User: The target is a cupin type-2 domain-containing protein from a Deltaproteobacteria bacterium.

Target sequence: MQSWIKWDQIEWEIVNENISRKVVIREKIMMVMYKFKPNVVWPEEKHEAEQGGYIIDGKIILRLPDEKKEVLLSKGDGYLIGSNMSHSWETLDEDVIFIDIFSPPRKELIKNKFAPYAKNRS

Starting nanobody, numbered sequentially like the target: QVQLVESGGGLVQAGGSLRLSCAASGSIDIIFEMGWYRQAPGKQRDFLAVIDIVGDPTYADSVKGRFTISRDNAKNTAYLQMNSLKVEDTAVYYCAADIDLSTDELYWGQGTQVTVSS

Modelled complex:
């Protein structure tokens, strides 16, 4: 198992018509590279995993309802969102590429391919 | 090219135990999940167990408590420990792996025969 990532050698997974991603996972850390099209809203969510991130290209709005904050992030900016802190995302008029880092890994981001009836993964 | 090879099958008496292995080889970056299915003659292939990269397993109700799945990420290998075997466990056992999230496809092994005699 390699300790490095060559992102350009990983194929994009289509999440929907506006969002693609690449997932890398270990026992305690998950890294996800996202590509968002313009004018995309990722609705408010929260999760146990802490979430760090870094904007590689483009600009994105991060909204933090619990802190009553809205912040425009651009290339070179990052974030660190605590466990169970609500957050949402919105792109403007350009494509955005960014990396999310989760600890512990968010298993719900991996599609269930093994059984139509395997409902309980944890 | 990725290849999955099952081993550890054979003949065992009812009540006995077997441990199956599935070794993955080839150009593999990450194996997100590994799992086991079985198929008895004339039947559909049935899901048995799957284990994710962090070691969390999921089991079919029919084998809970008797079968245990595990994996060794350094060896790209999954194991199926089968205890308290019954005649109805007789089947070809197949390994499967999720290696490419960009598709809905699983990679499959060729299978190993398990025969449980009374």

All structures and binding outcomes here are computed predictions, not measurements.

Is the nanobody's Leu101→Ile variant predicted to lose affinity for the target?

Advisor: Yes, a great deal of predicted affinity is lost. Leu101, in CDR3, rests against the target's Glu13 and Val23, whereas the isoleucine design finds no reliable binding position. Isoleucine is equally large but branches closer to the backbone, so shape probably matters here. The starting design remains the running best.

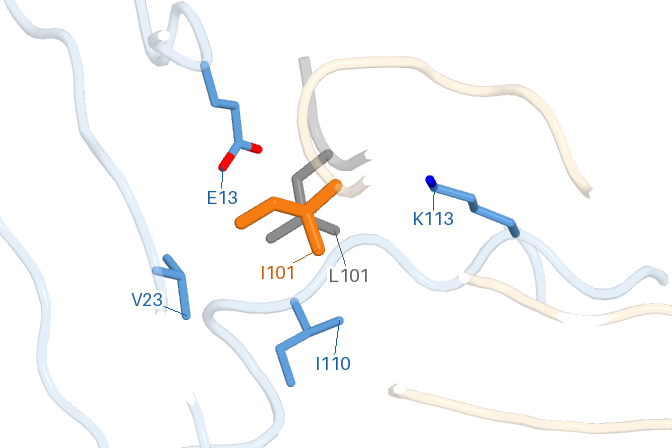
Leu101→Ile near the target's Glu13 and Val23, with the old side chain gray, the new one orange and target residues blue. Only one of the repeated predictions is pictured each time, with dashes for its possible hydrogen bonds; a bond that most other predictions lack is treated as absent in the text.

User: Claim: the Val54→Arg variant is a better binder than the running best. Agree or disagree?

Advisor: Disagree; it is predicted to bind worse. Val54, in CDR2, sits against the target's Glu27. Arginine could pair with that acid, but only grazes it, along with Pro104 and Pro105. The binder's Ile30 also moves from target Val24 to Arg26. Despite new polar contacts elsewhere, the long side chain seems a poorer fit in this setting, and valine stays.

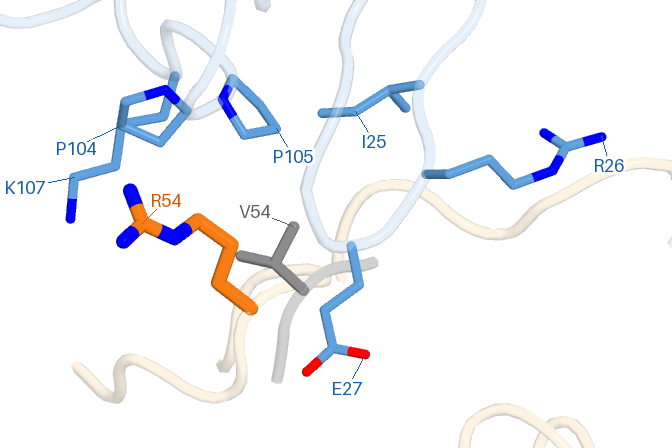
Val54→Arg beside the target's Glu27, Pro104 and Pro105.

User: Tell me if Leu106→Val compromises binding.

Advisor: Yes, modelled binding is compromised. Both side chains at this CDR3 position meet the target's Lys113 and Phe114, so the contacts alone don't explain it. The shorter valine may fill the space less well. Leucine is kept.

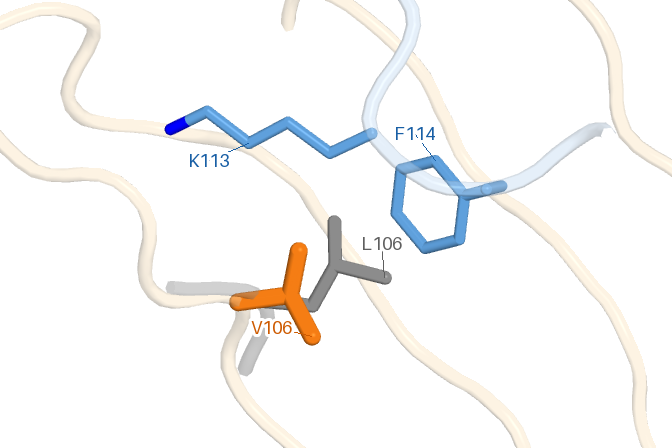
Leu106→Val with the target's Lys113 and Phe114.

User: True or false: the Asp56→Lys variant binds less tightly than the running best.

Advisor: True, it is predicted to bind far less tightly. Asp56, in CDR2, forms a salt bridge with the target's Lys107. Lysine would turn that attraction into repulsion, which may be why no dependable complex emerges. The swap is dropped.

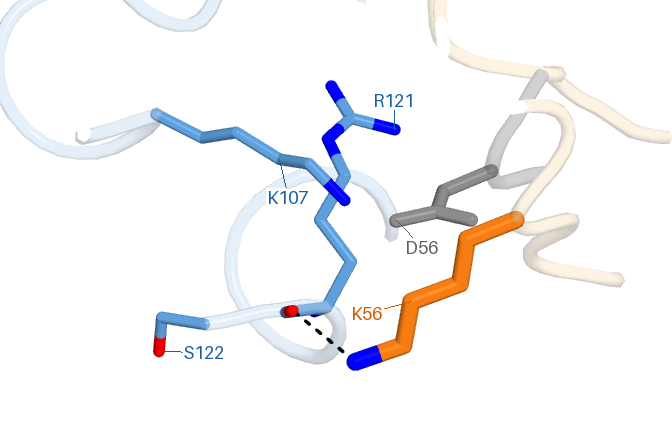
Asp56→Lys near the target's Lys107 and Arg121.

User: Can Glu33→Thr, Ala96→Tyr and Thr103→Gln together be regarded as beneficial?

Advisor: No, they are predicted to be very detrimental. Glu33 in CDR1 and Ala96 in CDR3 both touch the target's Phe114, and Glu33 also pairs with its Arg121. The backbone of the binder's Thr103 hydrogen-bonds to target Lys113. The variant has no convincing placement. Tyrosine might crowd Phe114, but the blame can't be divided, and none of the swaps is kept.

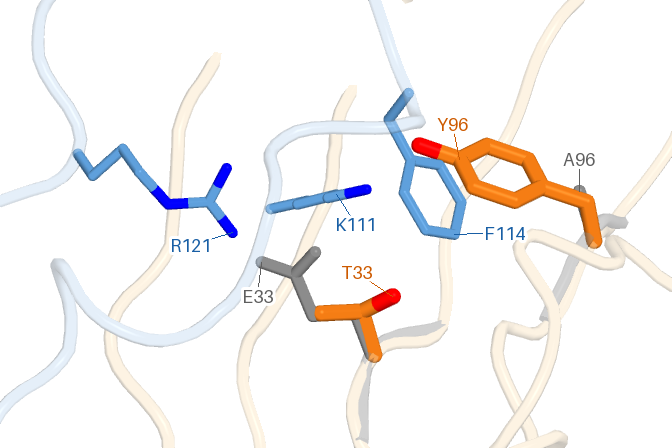
Glu33→Thr and Ala96→Tyr, laid onto the earlier design's pose, near the target's Phe114 and Arg121.

User: Does the design with Asp52→Gly, Val54→Arg and Leu101→Gln lose affinity?

Advisor: No, predicted affinity is roughly preserved. In CDR2, glycine gives up Asp52's salt bridge to the target's Lys107, while Arg54 lies against target Glu27 and Pro105. Gln101 leaves the target's Glu13 and Val23 for Ile110 and hydrogen-bonds with Lys111. Gains and losses may cancel, though their shares are unknown. The starting design remains the running best.

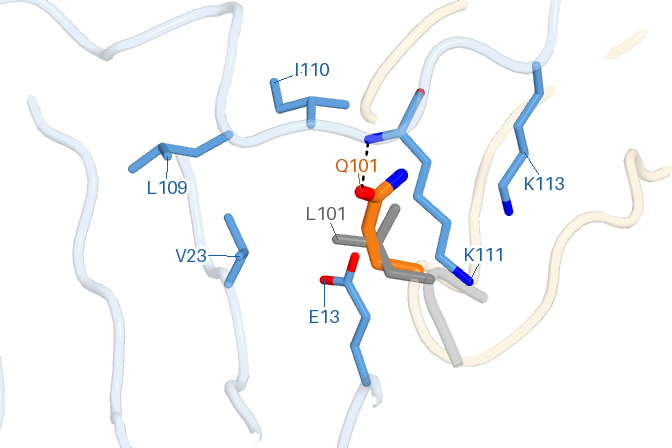
Leu101→Gln among the target's Glu13, Val23, Ile110 and Lys111.

User: Claim: the Glu33→Met variant binds better than the running best. Agree or disagree?

Advisor: Agree, it is predicted to bind better. Methionine gives up the salt bridge to the target's Arg121, but keeps the contact with Phe114 and adds Asn112. The binder's framework residue Phe47 also reaches target Pro116. A flexible, nonpolar side chain probably suits the neighboring aromatic ring better than a charged one. This becomes the running best.

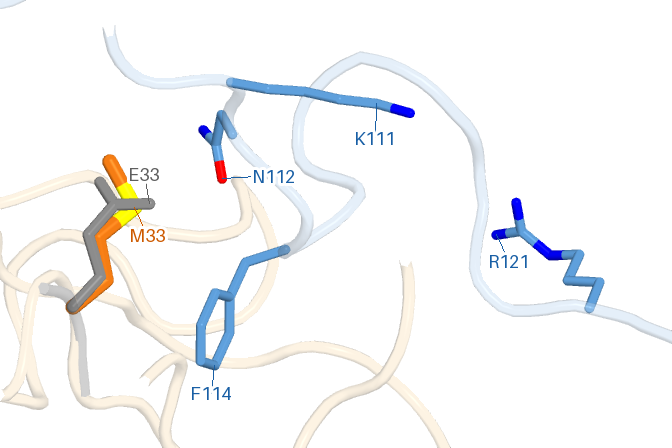
Glu33→Met with the target's Asn112, Phe114 and Arg121.

User: Tell me if Ser102→Asn compromises binding.

Advisor: Yes, predicted binding is badly compromised. Either residue at this CDR3 position touches the target's Glu11. Elsewhere, the binder's Ile30 loses target Val24, while its Ile53 and Asn73 gain contacts with target Arg26 and Glu27. These shifts don't readily explain so large a loss. Serine stays.

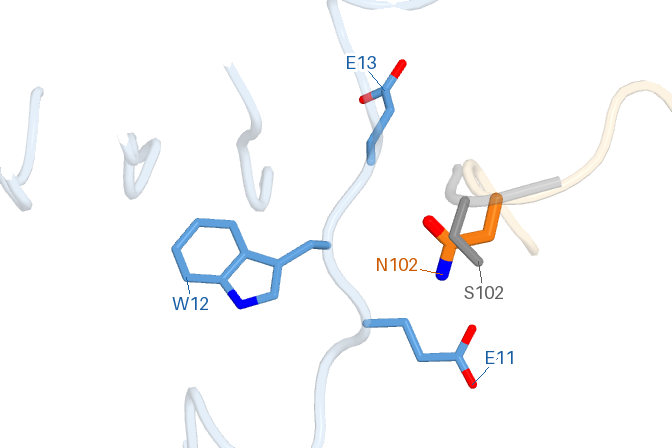
Ser102→Asn beside the target's Glu11, Trp12 and Glu13.

User: True or false: the Leu106→Phe variant binds less tightly than the running best.

Advisor: True, it is expected to bind much less tightly. Phenylalanine still meets the target's Lys113 and Phe114. Since the smaller valine also falls short with the same partners, the site seems to favor leucine's particular size and shape. Leucine is retained.

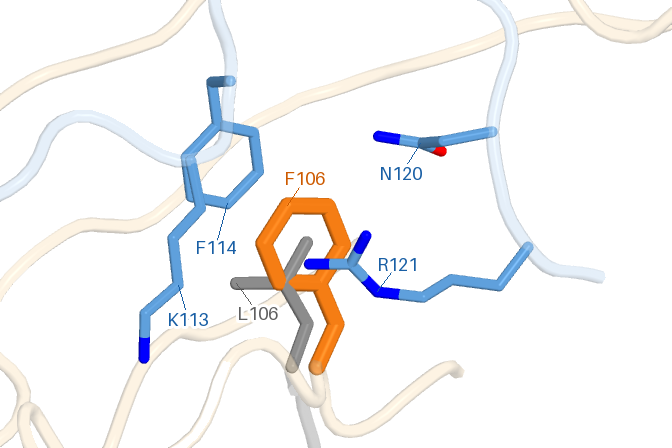
Leu106→Phe next to the target's Lys113 and Phe114.

User: Can Asp29→Phe be regarded as beneficial for engaging the target?

Advisor: Yes, the predictions show a benefit. Asp29, in CDR1, touches and hydrogen-bonds to the target's Gln2. Phenylalanine loses that bond but spreads across target Gln2, Ile5, Ile10 and Val24, probably covering a hydrophobic patch that aspartate cannot use. The binder's Asn73 gains a hydrogen bond to target Glu27, while its Phe47 lets go of Pro116. This is the new running best.

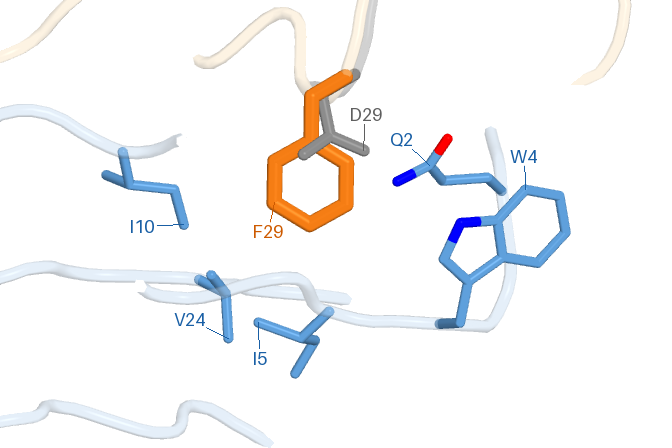
Asp29→Phe with the target's Gln2, Ile5, Ile10 and Val24.

User: Does the design with Ile30→Ser, Phe32→Tyr and Thr58→Asp lose affinity?

Advisor: No, it gains predicted affinity. In CDR1, Ser30 trades contact with the target's Val24 for hydrogen bonds to Arg26 and the backbone of Ile25. Tyr32 keeps phenylalanine's contacts with target Val23, Ile25 and Ile110, and adds a hydrogen bond to Val23's backbone. In CDR2, Asp58 touches and hydrogen-bonds to target Tyr117, where threonine has no lasting partner.

The binder's Ser27 and Ile28 also form hydrogen bonds with target Gln2, as Phe29 leaves Gln2 and Val24. The added polar contacts plausibly help, but no single swap can take the credit. All three enter the running best.

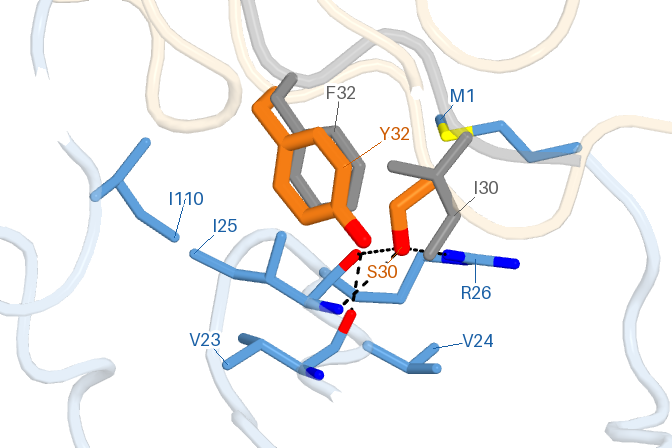
Phe32→Tyr and Ile30→Ser along the target's Val23, Val24, Ile25 and Arg26.

User: Claim: Phe29→Gly, Met34→Phe and Ala96→Pro together make a better binder. Agree or disagree?

Advisor: Disagree; the design is predicted to bind far worse. Phe29 covers the target's Ile5, Lys6, Gln9 and Ile10, whereas glycine only brushes Met1. The hydrogen bonds from the binder's Ser27 and Ile28 to target Gln2 vanish too. Binder positions 34 and 96 keep their contacts with target Phe114, faint in the case of 34. Losing the ring is a plausible cause, though it isn't isolated. All three swaps are discarded.

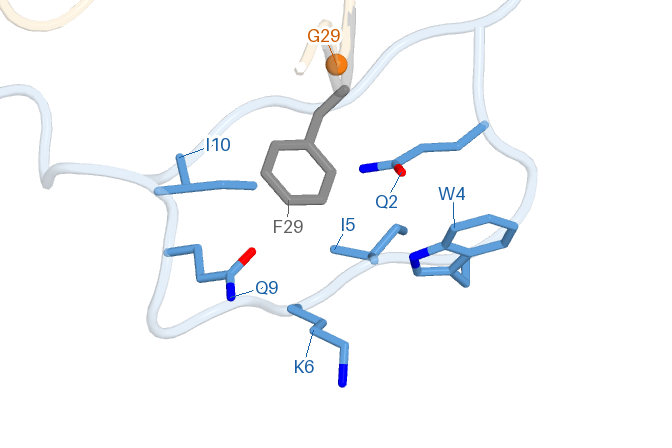
Phe29→Gly near the target's Ile5, Lys6, Gln9 and Ile10.

User: Tell me if Asp104→Asn compromises binding.

Advisor: Yes, computed binding suffers greatly. Asp104, in CDR3, forms a salt bridge with the target's Lys111, while neutral asparagine only skims Lys113. Distant contacts go too, including the hydrogen bond from the binder's Ser30 to target Arg26. The negative charge may help seat the loop beside these lysines. Aspartate stays.

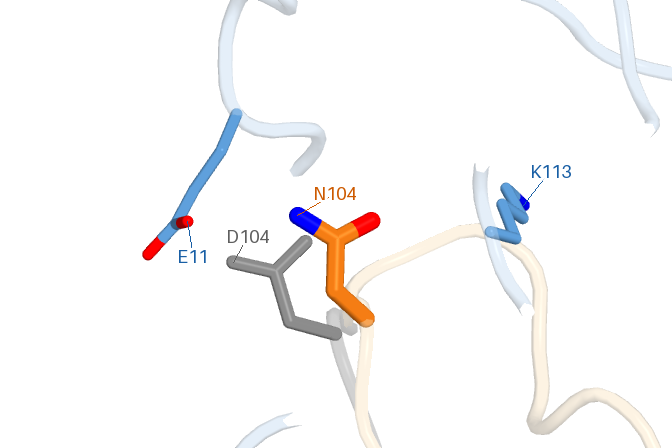
Asp104→Asn, with the old binder laid onto the new pose, near the target's Glu11 and Lys113.

User: True or false: the Leu101→Arg variant binds less tightly than the running best.

Advisor: True, its predicted binding is far weaker. Leucine nestles against the target's Glu13, Val23 and Ile110. Arginine makes only glancing contact with Val23, Ile25, Ile110 and Lys113, the binder shifts, and CDR1 loses its hydrogen bonds to target Gln2. A long, charged side chain probably sits poorly in this largely nonpolar spot. Leucine remains.

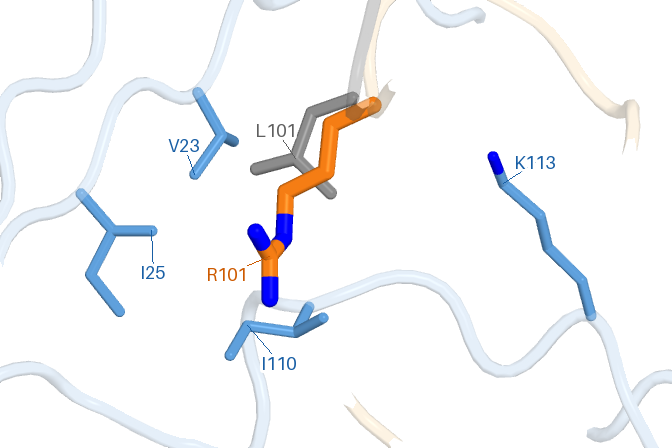
Leu101→Arg, with the old binder laid onto the new pose, near the target's Val23, Ile25, Ile110 and Lys113.

User: Can Asp100→Arg be regarded as beneficial?

Advisor: No, it is predicted to be highly detrimental. Asp100, in CDR3, hydrogen-bonds through its backbone to the target's Lys113. Arginine loses that bond and brings a positive charge close to the lysine, so repulsion is a likely cause. CDR1's hold on target Gln2 also rearranges. The swap is not kept.

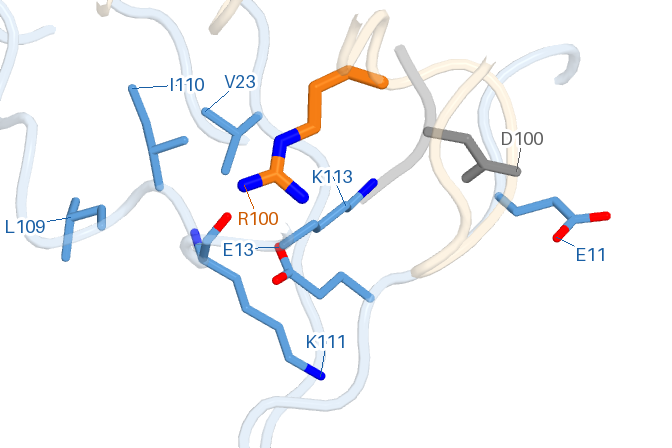
Asp100→Arg near the target's Lys111 and Lys113.

User: Does the Asp58→Ser variant lose affinity?

Advisor: No, modelled affinity is about the same. Serine gives up the contact and hydrogen bond with the target's Tyr117, suggesting that Asp58 contributes little to the earlier three-swap gain. The salt bridge between binder Asp104 and target Lys111 also disappears, so that bridge alone may not explain the Asp104→Asn result. The running best keeps Asp58.

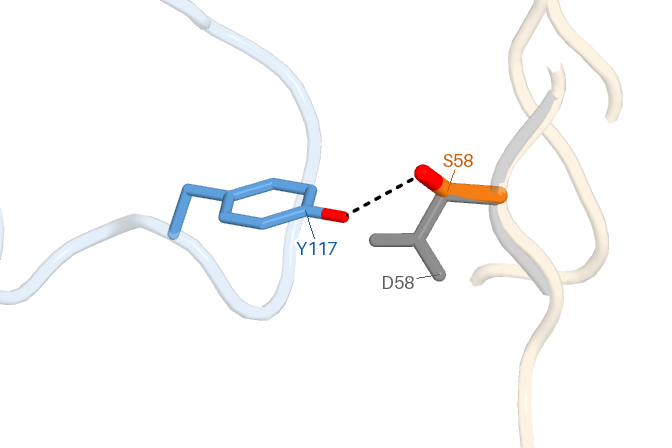
Asp58→Ser beside the target's Tyr117.

User: Claim: the Thr103→Val variant binds better than the running best. Agree or disagree?

Advisor: Disagree; it is expected to bind much worse. The backbone hydrogen bond to the target's Lys113 survives, yet distant CDR1 loses hydrogen bonds to target Gln2 and contact with Ile5. Valine resembles threonine but lacks its hydroxyl, which might help shape CDR3, although the contacts don't establish that. Threonine stays.

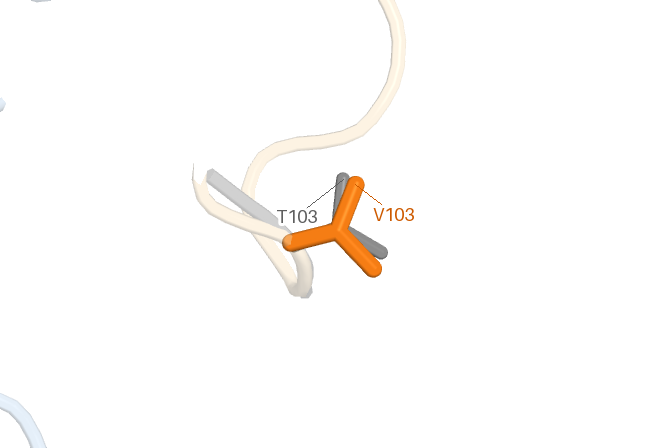
Thr103→Val, with the old binder laid onto the new pose and no target residue close enough to be drawn.

User: Tell me if Ala97→Met, Ser102→Gly and Leu106→Phe together compromise binding.

Advisor: Yes, predicted binding is severely compromised. In CDR3, Ala97 lightly touches the target's Phe114, Ser102 meets Glu11, and Leu106 lies against Lys113 and Phe114. The variant settles into no reliable arrangement. Leu106→Phe is very costly alone in an earlier design and may be enough here, leaving the other swaps' effects unknown. None is carried forward.

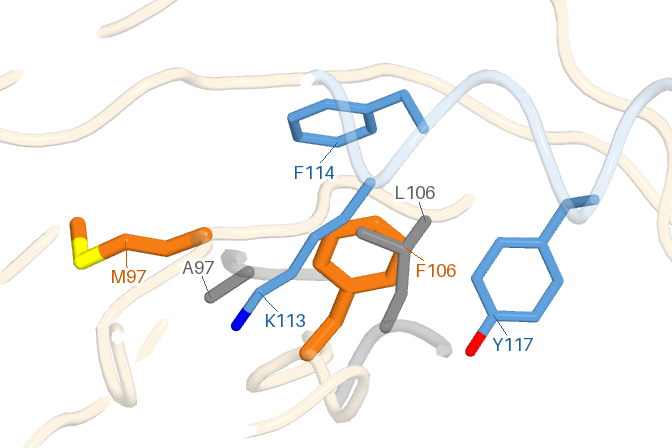
Leu106→Phe and Ala97→Met near the target's Lys113, Phe114 and Tyr117.

User: Which design is best overall, and what does this target want from a binder?

Advisor: The best design carries Asp29→Phe, Ile30→Ser, Phe32→Tyr, Glu33→Met and Thr58→Asp. It is predicted to bind far better than the start, with a confidently modelled interface.

Its sequence is: QVQLVESGGGLVQAGGSLRLSCAASGSIFSIYMMGWYRQAPGKQRDFLAVIDIVGDPDYADSVKGRFTISRDNAKNTAYLQMNSLKVEDTAVYYCAADIDLSTDELYWGQGTQVTVSS

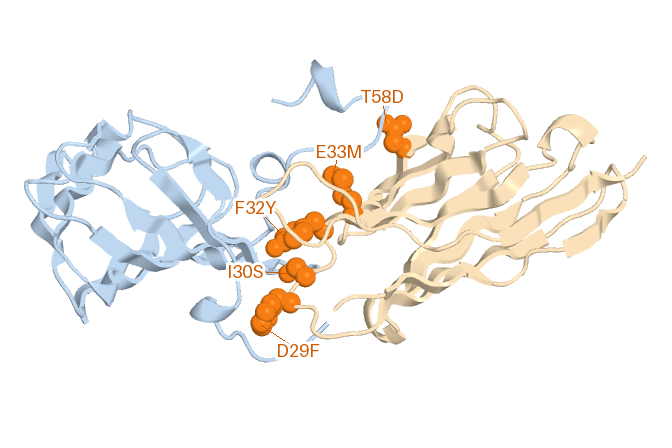
The whole final complex, with the target pale blue, the binder pale orange and side chains that differ from the start as orange spheres.

The predictions favor hydrophobic coverage of the target's Ile5 and Ile10 by the binder's Phe29, and a snug surround for target Phe114 from binder Met33, Tyr37, Phe47, Val50, Ala96 and Leu106. They also favor the hydroxyl-bearing Ser30 and Tyr32 along the target's Val23 to Arg26, though these are only assessed together.

Near the target's Lys107, Lys111 and Lys113, the predictions favor acidic binder residues, notably Asp56, Asp100 and Asp104. Not every polar contact is needed: binder position 58 takes serine about as well, and Glu33's salt bridge is worth trading away.

In CDR3, they favor leucine at 101 and 106, serine at 102 and threonine at 103, with Gln101 tolerated in one combination. The changes to avoid are positive charges facing the target's lysines, stripping the ring from binder position 29, and altering these CDR3 side chains singly, where even conservative swaps carry a predicted cost.